Side chain replacements in a minibinder against a bacterial aldolase

An arginine stands on a surface helix of 2-dehydro-3-deoxy-phosphogluconate aldolase from Pseudomonadota, with a leucine beside it, an aspartate one turn before it and a glutamine one turn after. This mix of charged, nonpolar and polar groups is the site addressed by a 73-residue minibinder. All structures and binding effects described here are predicted by computation, and none is measured in the laboratory.

Target sequence: MTGKHHGNDVWNLWLERAKPLIPVMVIDDITDAIPMAQALVAGGVRLLEVTLRTSCALDAIRLIRQTVPDAIVGAGTVTSAAQLQAAVEQGAEFIVSPGISAELLQAAASWGGPYLPGVATASEVMQARTAGFRHQKFFPAAVAGGEAMLKALQGPFYDVKFCPTGGIGQDNYQDYLTLDNVFAVGGSWLTPAELVAAKNWPAITTLAIAG

Starting binder sequence: SRKYPVSPAQAAKNAAAVEALKATARRLAGGDEAEYRKAERILEELQRDGHSSMLKVLLALPDDQLLTFFRNN

Backbone model:
């Protein structure tokens, strides 16, 4: 079912019940999918971006979607229409790309669900906005100019909200959240590889609570 | 729907996993035939498409998580 909104209203609704933190999760071991998602949700971090970089990613998305109802699971590192279609088929509730292409913008617009196109420049912001996407991923945030770039984008793009991702962690995510044009912050600091390898899910919940 | 390549040996393991999971799904359904048939369709899809790692995870789930998995389709 497609509507007139390209997911713009749904981000606001989700943020009424989810912290504005979107962990970018790389799931190498499918047995981690459910406990990792449960640990994050227990700390109020419910918007979960599972990257398609691993062979089990689509199965992990389906497992989380079907066993962790308080999670809102999406797919990250989506770079083609075929990947978008596969992720949506597995139950992904939102889609995130590291960049944009005409093919992907059109596929996401036709799908009609919540999509965050990755942008780093004003021209890319314009292209994504013209395609109807007023919520966008600013990536890679620190390298692309960080808070200063986001402040510069406020005037020209007053109706665009960003999720900065890349080079953001525990020490600086709150600075990004103070910006009027930031709706959420993305990063991997909530699922550190050492804690995941140790299967220390209570420690991941502690990180999610603090966030 | 996607398909994963599966060796004959892995196909046999997957078939055994599906039979065990069907038995569990029938017990959890408690006589609700519609609930059982929904679980059966999901399991047959997973087998047909070669979702070997997912079947392994499902075999290890506690009853309440497995039931949630079936009901949320």
């Amino acid at each position: 079912m497609t509507g007139k909104h390209h997911g713009n209203d749904v981000w606001n609704l989700w943020l009424e019940r989810a912290k504005p933190l979107i962990p970018v999760m790389v799931i190498d071991d499918i047995t981690d999918a459910i406990p990792m998602a449960q640990a994050l949700v227990a700390g109020g971090v419910r918007l979960l971006e599972v990257t398609l970089r691993t062979s089990c990613a689509l199965d992990a998305i389906r497992l989380i979607r079907q066993t962790v109802p308080d999670a809102i699971v999406g797919a990250g590192t989506v770079t083609s229409a075929a990947q978008l279609q596969a992720a949506v088929e597995q139950g992904a509730e939102f889609i995130v790309s590291p960049g944009i292409s005409a093919e992907l913008l059109q596929a996401a617009a036709s799908w009609g669900g919540p999509y965050l196109p990755g942008v780093a420049t004003a021209s890319e912001v314009m292209q994504a906005r013209t395609a109807g996407f007023r919520h966008q991923k600013f990536f890679p945030a620190a390298v692309a100019g960080g808070e200063a770039m986001l402040k510069a984008l406020q005037g020209p793009f007053y109706d665009v909200k960003f999720c900065p991702t890349g080079g953001i962690g525990q020490d600086n995510y709150q600075d990004y959240l103070t910006l009027d044009n930031v709706f959420a912050v993305g990063g991997s600091w909530l699922t550190p590889a050492e804690l995941v390898a140790a299967k220390n899910w209570p420690a991941i919940t502690t990180l999610a609570i603090a966030g | 729907s996607r398909k994963y390549p599966v060796s004959p040996a892995q196909a046999a393991k997957n078939a055994a996993a599906v039979e065990a999971l069907k038995a569990t799904a029938r017990r959890l359904a408690g006589g609700d035939e519609a609930e059982y048939r929904k679980a059966e369709r999901i399991l047959e899809e997973l087998q047909r498409d070669g979702h070997s790692s997912m079947l392994k995870v499902l075999l290890a789930l506690p009853d309440d998580q497995l039931l949630t998995f079936f009901r949320n389709n």

The arginine is target Arg62, and in the starting model it forms a salt bridge with binder Glu45. Binder helix 3 sets Met54 and Val57 against target Leu63 and its surroundings, while binder helix 4 brings Phe69 against target Leu63, Gln66 and Thr67. Each trial is compared with the reference, meaning the best design so far, which at first is the starting sequence.

Trial 1 makes the replacement Met54Trp, which is predicted to be harmful. The methionine rests against target Asp59, Arg62 and Leu63, whereas the tryptophan variant cannot be placed reliably on the target. A rigid double ring may be too bulky for a space occupied by a slender, flexible chain.

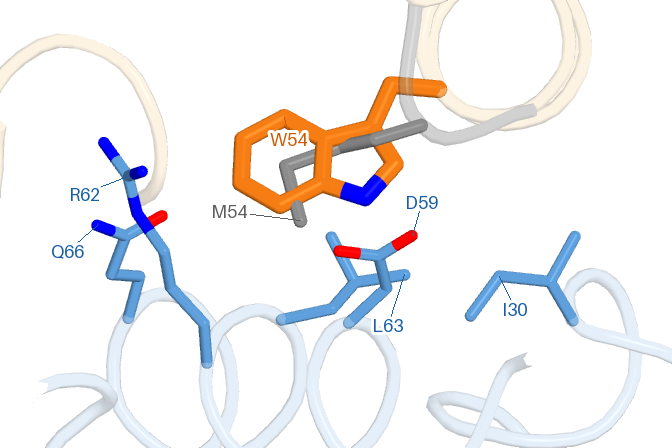
Met54Trp near target Asp59, Arg62 and Leu63, with the old side chain in gray, the new one in orange and target residues in blue. In every panel, a dashed line is a polar contact in that particular model; some don't hold up in repeat predictions, and the text doesn't count them.

Trial 2 introduces Asn73Ser at the binder's C terminus, and the modelled interface improves greatly. The asparagine hydrogen bonds to target Arg62 and lies against target Gln66. Serine only grazes Gln66, but a hydrogen bond involving the backbone appears between binder Phe69 and that glutamine. The smaller residue plausibly lets the end of helix 4 settle more favorably, which would outweigh the bond given up. Ser73 is carried forward in the new reference.

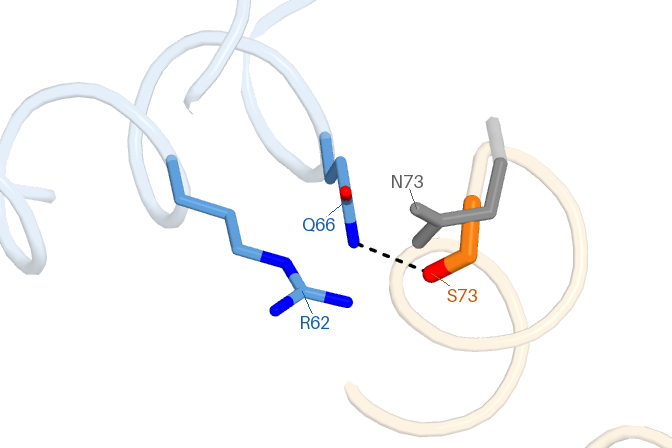
Asn73Ser beside target Arg62 and Gln66.

In trial 3, Ile42Trp in binder helix 2 is predicted to be harmful. Isoleucine scarcely reaches target Arg62, while tryptophan presses against both Arg62 and Gln66, and the salt bridge from binder Glu45 disappears. The ring seems to buy its extra contact by disturbing a more useful charge pair, so Ile42 stays.

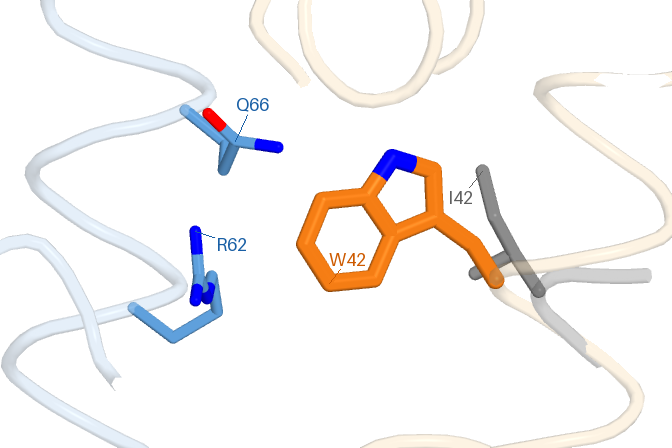
Ile42Trp with target Arg62 and Gln66.

With Phe69Leu in trial 4, the modelled interface deteriorates sharply. The phenylalanine spans target Leu63, Gln66 and Thr67, and with leucine in its place the model finds no dependable arrangement of the complex. Since both side chains are nonpolar, the likely inference is that this position also needs the reach or flat shape of the ring.

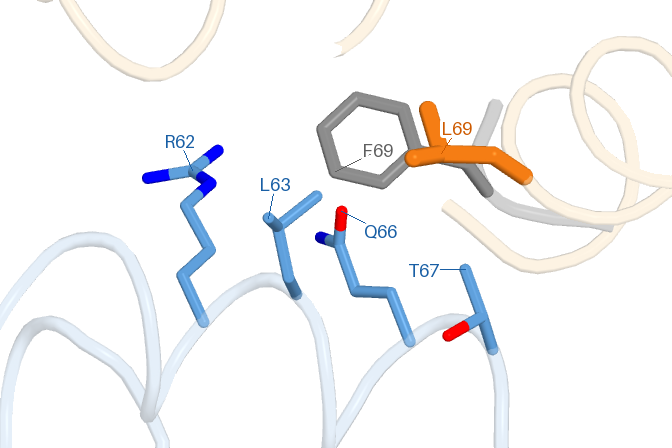
Phe69Leu facing target Leu63, Gln66 and Thr67.

Trial 5 combines Arg2Ile with Met54His, and the pair is predicted to be very harmful. In the reference, Arg2 in the binder's N-terminal loop leans on target Leu58, and Met54 sits against target Asp59, Arg62 and Leu63. The variant's position is too uncertain for its contacts to be read. A polar ring may be poorly suited to replace the methionine, although this trial cannot divide the blame.

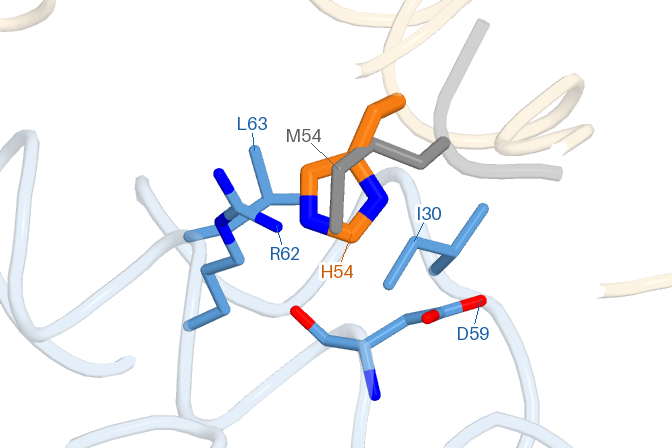
Met54His among target Ile30, Asp59, Arg62 and Leu63.

Trial 6 shortens a side chain on helix 3 with Val57Ala, and the modelled interface deteriorates. Valine touches target Ile30, Thr31 and Leu63, of which alanine retains only Ile30. The salt bridge from binder Glu45 and the hydrogen bond between binder Phe69 and target Gln66 are also lost. The valine's methyl groups appear to bridge neighboring target helices and help hold the binder in register.

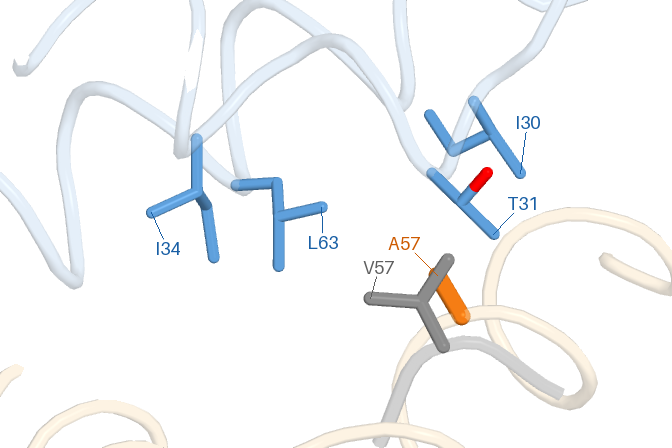
Val57Ala opposite target Ile30, Thr31, Ile34 and Leu63.

Met54Ile, the replacement in trial 7, is predicted to be helpful. Isoleucine meets target Asp59, Arg62 and Leu63 just as methionine does, and binder His51 ceases to rest against Asp59 while keeping its hydrogen bond. These contacts alone do not explain the gain. One possibility is that a compact, branched side chain fills the space with less flexibility to lose on binding. The reference now carries Ile54 and Ser73.

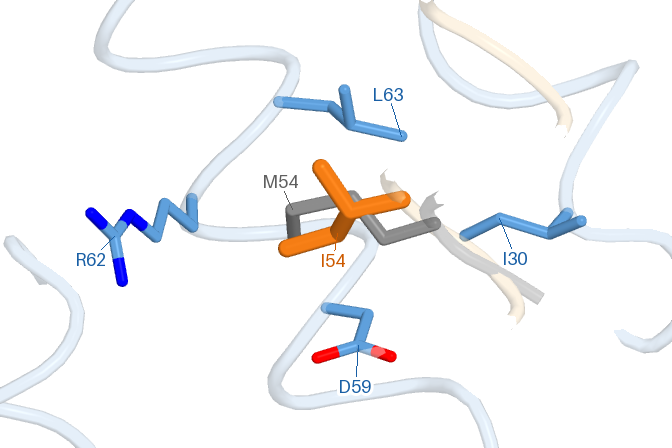
Met54Ile among target Ile30, Asp59, Arg62 and Leu63.

Trial 8 pairs Tyr4Arg with Phe69His, and the modelled interface deteriorates severely. Binder Tyr4, in the N-terminal loop, only brushes target Ser55, Leu58 and Asp59, whereas arginine forms a salt bridge with Asp59. Histidine at binder position 69 stays against target Gln66 and hydrogen bonds to Thr67, but gives up the contact with Leu63 and the backbone bonding to Gln66. Binder Thr68 also reaches target Pro69, and binder Ser73 bonds to Gln66. The new contacts evidently do not compensate. Trial 4 makes the loss of phenylalanine the likelier cause, though neither replacement is tested alone.

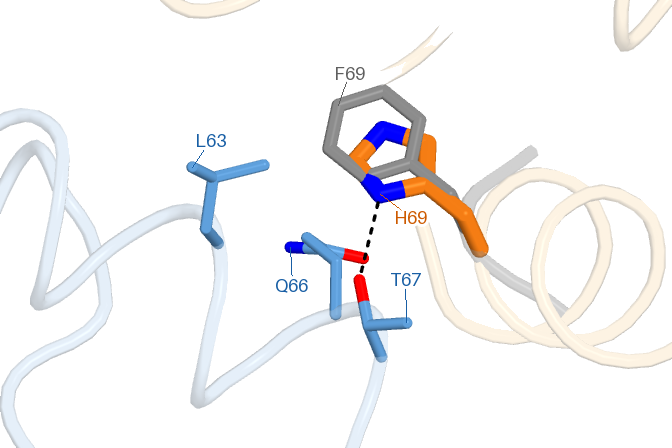
Phe69His facing target Leu63, Gln66 and Thr67.

In trial 9, Asp32Asn and Gln65Phe together are predicted to be harmful. Binder position 32 lies in a loop and has no lasting contact with the target in either form. On helix 4, Gln65 skims target Ile34, Gln38 and Thr67, and phenylalanine lies more fully against Ile34 and Gln38. The contacts leave the result unexplained, and either replacement could be responsible.

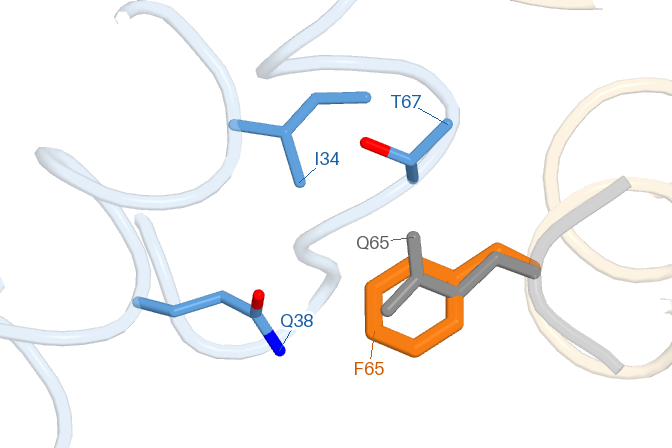
Gln65Phe near target Ile34, Gln38 and Thr67.

Trial 10 brings in Arg2Trp and Asn72His, and the modelled interface improves. In the current reference, binder Arg2 makes only glancing contact with target Leu58, Ala82, Ala86, Glu89 and Gln90. Tryptophan settles on Leu58 and gains a backbone hydrogen bond with Glu89. At binder position 72, histidine loses the asparagine's bond to the backbone of target Gln66 but lies against both Gln66 and Pro69. Binder Tyr4 now also rests on target Asp59 and hydrogen bonds to it. Better packing at the edges of the site may account for the gain, but the credit belongs to the pair, and both enter the reference.

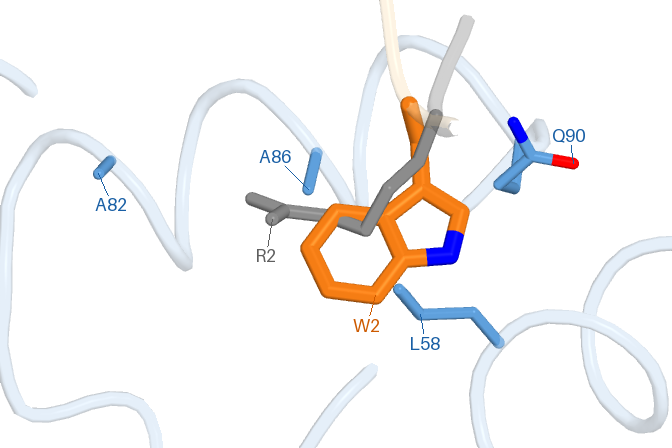
Arg2Trp near target Leu58, Ala82, Ala86 and Gln90.

Phe69Ser in trial 11 is predicted to be strongly harmful. Serine hydrogen bonds to target Gln66 and still touches Gln66 and Thr67, and binder Thr68 picks up target Pro69. The short side chain no longer reaches target Leu63, however. As in trial 8, polar contacts seem a poor exchange for a nonpolar ring covering that leucine.

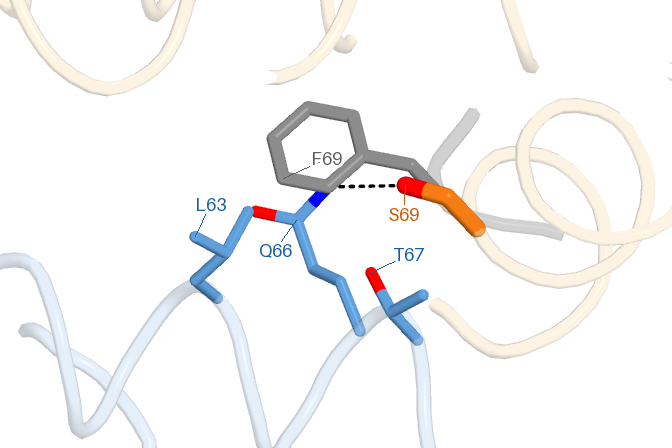
Phe69Ser facing target Leu63, Gln66 and Thr67.

Trial 12 tests Ile54His, and the modelled interface deteriorates greatly. Where isoleucine fits against target Asp59, Arg62 and Leu63, histidine leaves the binder without a trustworthy placement. Here the histidine is the only change, which suggests that it could also account for the outcome of trial 5. Both its ring shape and the cost of burying its polar nitrogens may contribute.

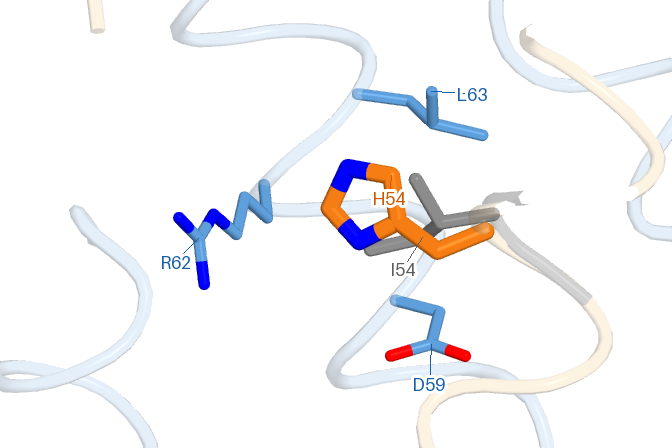
Ile54His, with the variant laid onto the earlier design's pose, beside target Asp59, Arg62 and Leu63.

Trial 13 makes His51Asp and Gln65Asp, a combination predicted to be harmful. Binder His51, in the loop before helix 3, hydrogen bonds to target Asp59. Aspartate there forms a salt bridge with target Arg62 but puts a negative charge close to Asp59. Meanwhile binder Glu45 loses its own bridge to Arg62, and binder Tyr4 loses its hold on Asp59. On the other side of the site, binder Asp65 bonds to target Gln38 and touches Thr67, binder Thr68 meets target Pro69, and binder Ser73 bonds to target Gln66. Charge repulsion and the disrupted polar network offer a reasonable explanation, although the replacements are not separated.

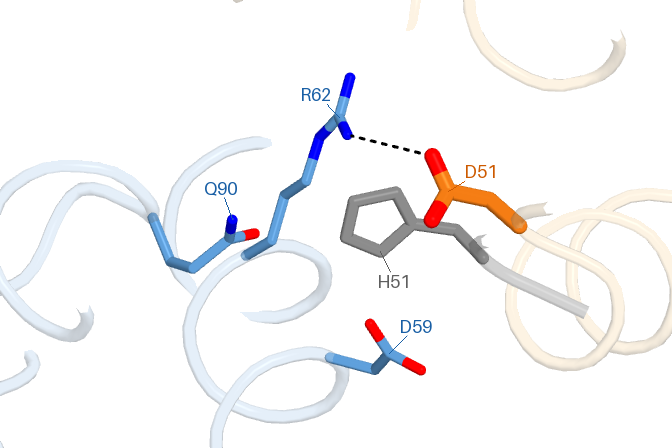
His51Asp with target Asp59, Arg62 and Gln90.

With Ile54Phe in trial 14, the modelled interface deteriorates steeply. The ring still contacts target Asp59, Arg62 and Leu63, and the losses appear elsewhere. Binder Ser53 leaves target Ile30, binder Phe69 leaves target Leu63, and binder Tyr4 loses its hydrogen bond to target Asp59. The larger side chain probably props the surfaces apart. Taken with tryptophan and histidine, it suggests that rings fit this position badly whether polar or not.

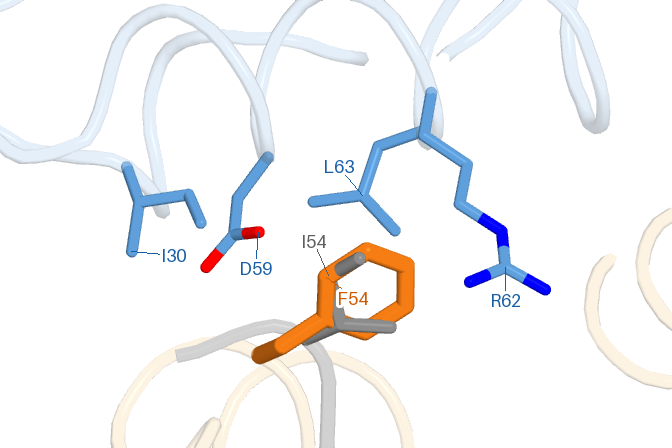
Ile54Phe among target Ile30, Asp59, Arg62 and Leu63.

In trial 15, Leu58Glu on binder helix 3 is predicted to be harmful. The binder's leucine makes only faint contact with target Leu63, and glutamate has no persistent partner on the target. So small a change in contact explains little. A charge next to the nonpolar center of the interface may be unfavorable, or the leucine may support the binder's own fold.

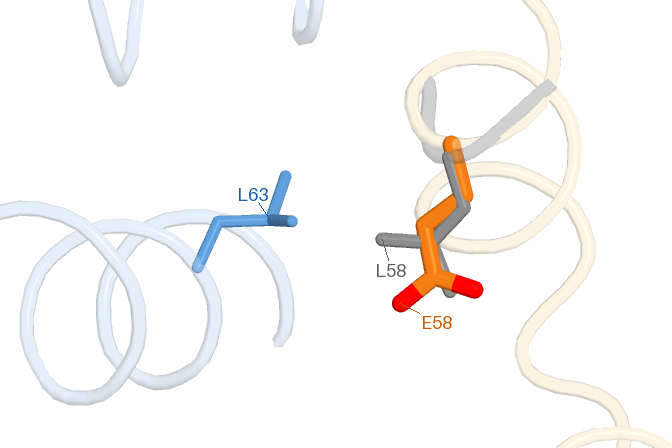
Binder replacement Leu58Glu near target Leu63.

The best design of the series is the reference established in trial 10, carrying Arg2Trp, Met54Ile, Asn72His and Asn73Ser. Its interface is modelled with confidence and is predicted to be far better than that of the starting design.

Final binder sequence: SWKYPVSPAQAAKNAAAVEALKATARRLAGGDEAEYRKAERILEELQRDGHSSILKVLLALPDDQLLTFFRHS

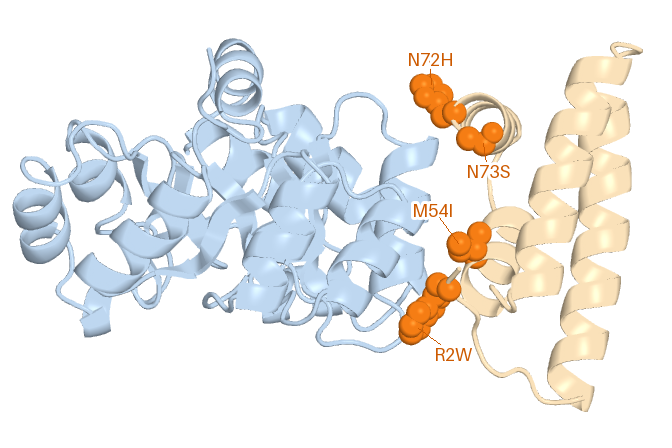
The whole final complex, with the target in pale blue, the binder in pale orange and the side chains that differ from the start as orange spheres.

Against this target, the predictions favor a closely fitted nonpolar cluster around target Leu63. The binder supplies it with phenylalanine at position 69, a compact aliphatic side chain at 54, where isoleucine outranks methionine, and valine rather than alanine at 57. Leucine is preferred to glutamate at neighboring binder position 58. Around this center, the favored design pairs binder Glu45 with target Arg62 and offers target Asp59 hydrogen bonds from binder His51 and Tyr4. At the binder's ends, the predictions favor a small serine at 73, along with Trp2 and His72, which are supported only as a pair.

The changes to avoid are rings at binder position 54, smaller or polar substitutes for Phe69, bulk at 42 that crowds target Arg62 and, probably, a negative charge beside target Asp59. In these models, an added contact is unlikely to help when it comes at the expense of the central packing or the salt bridge beside it.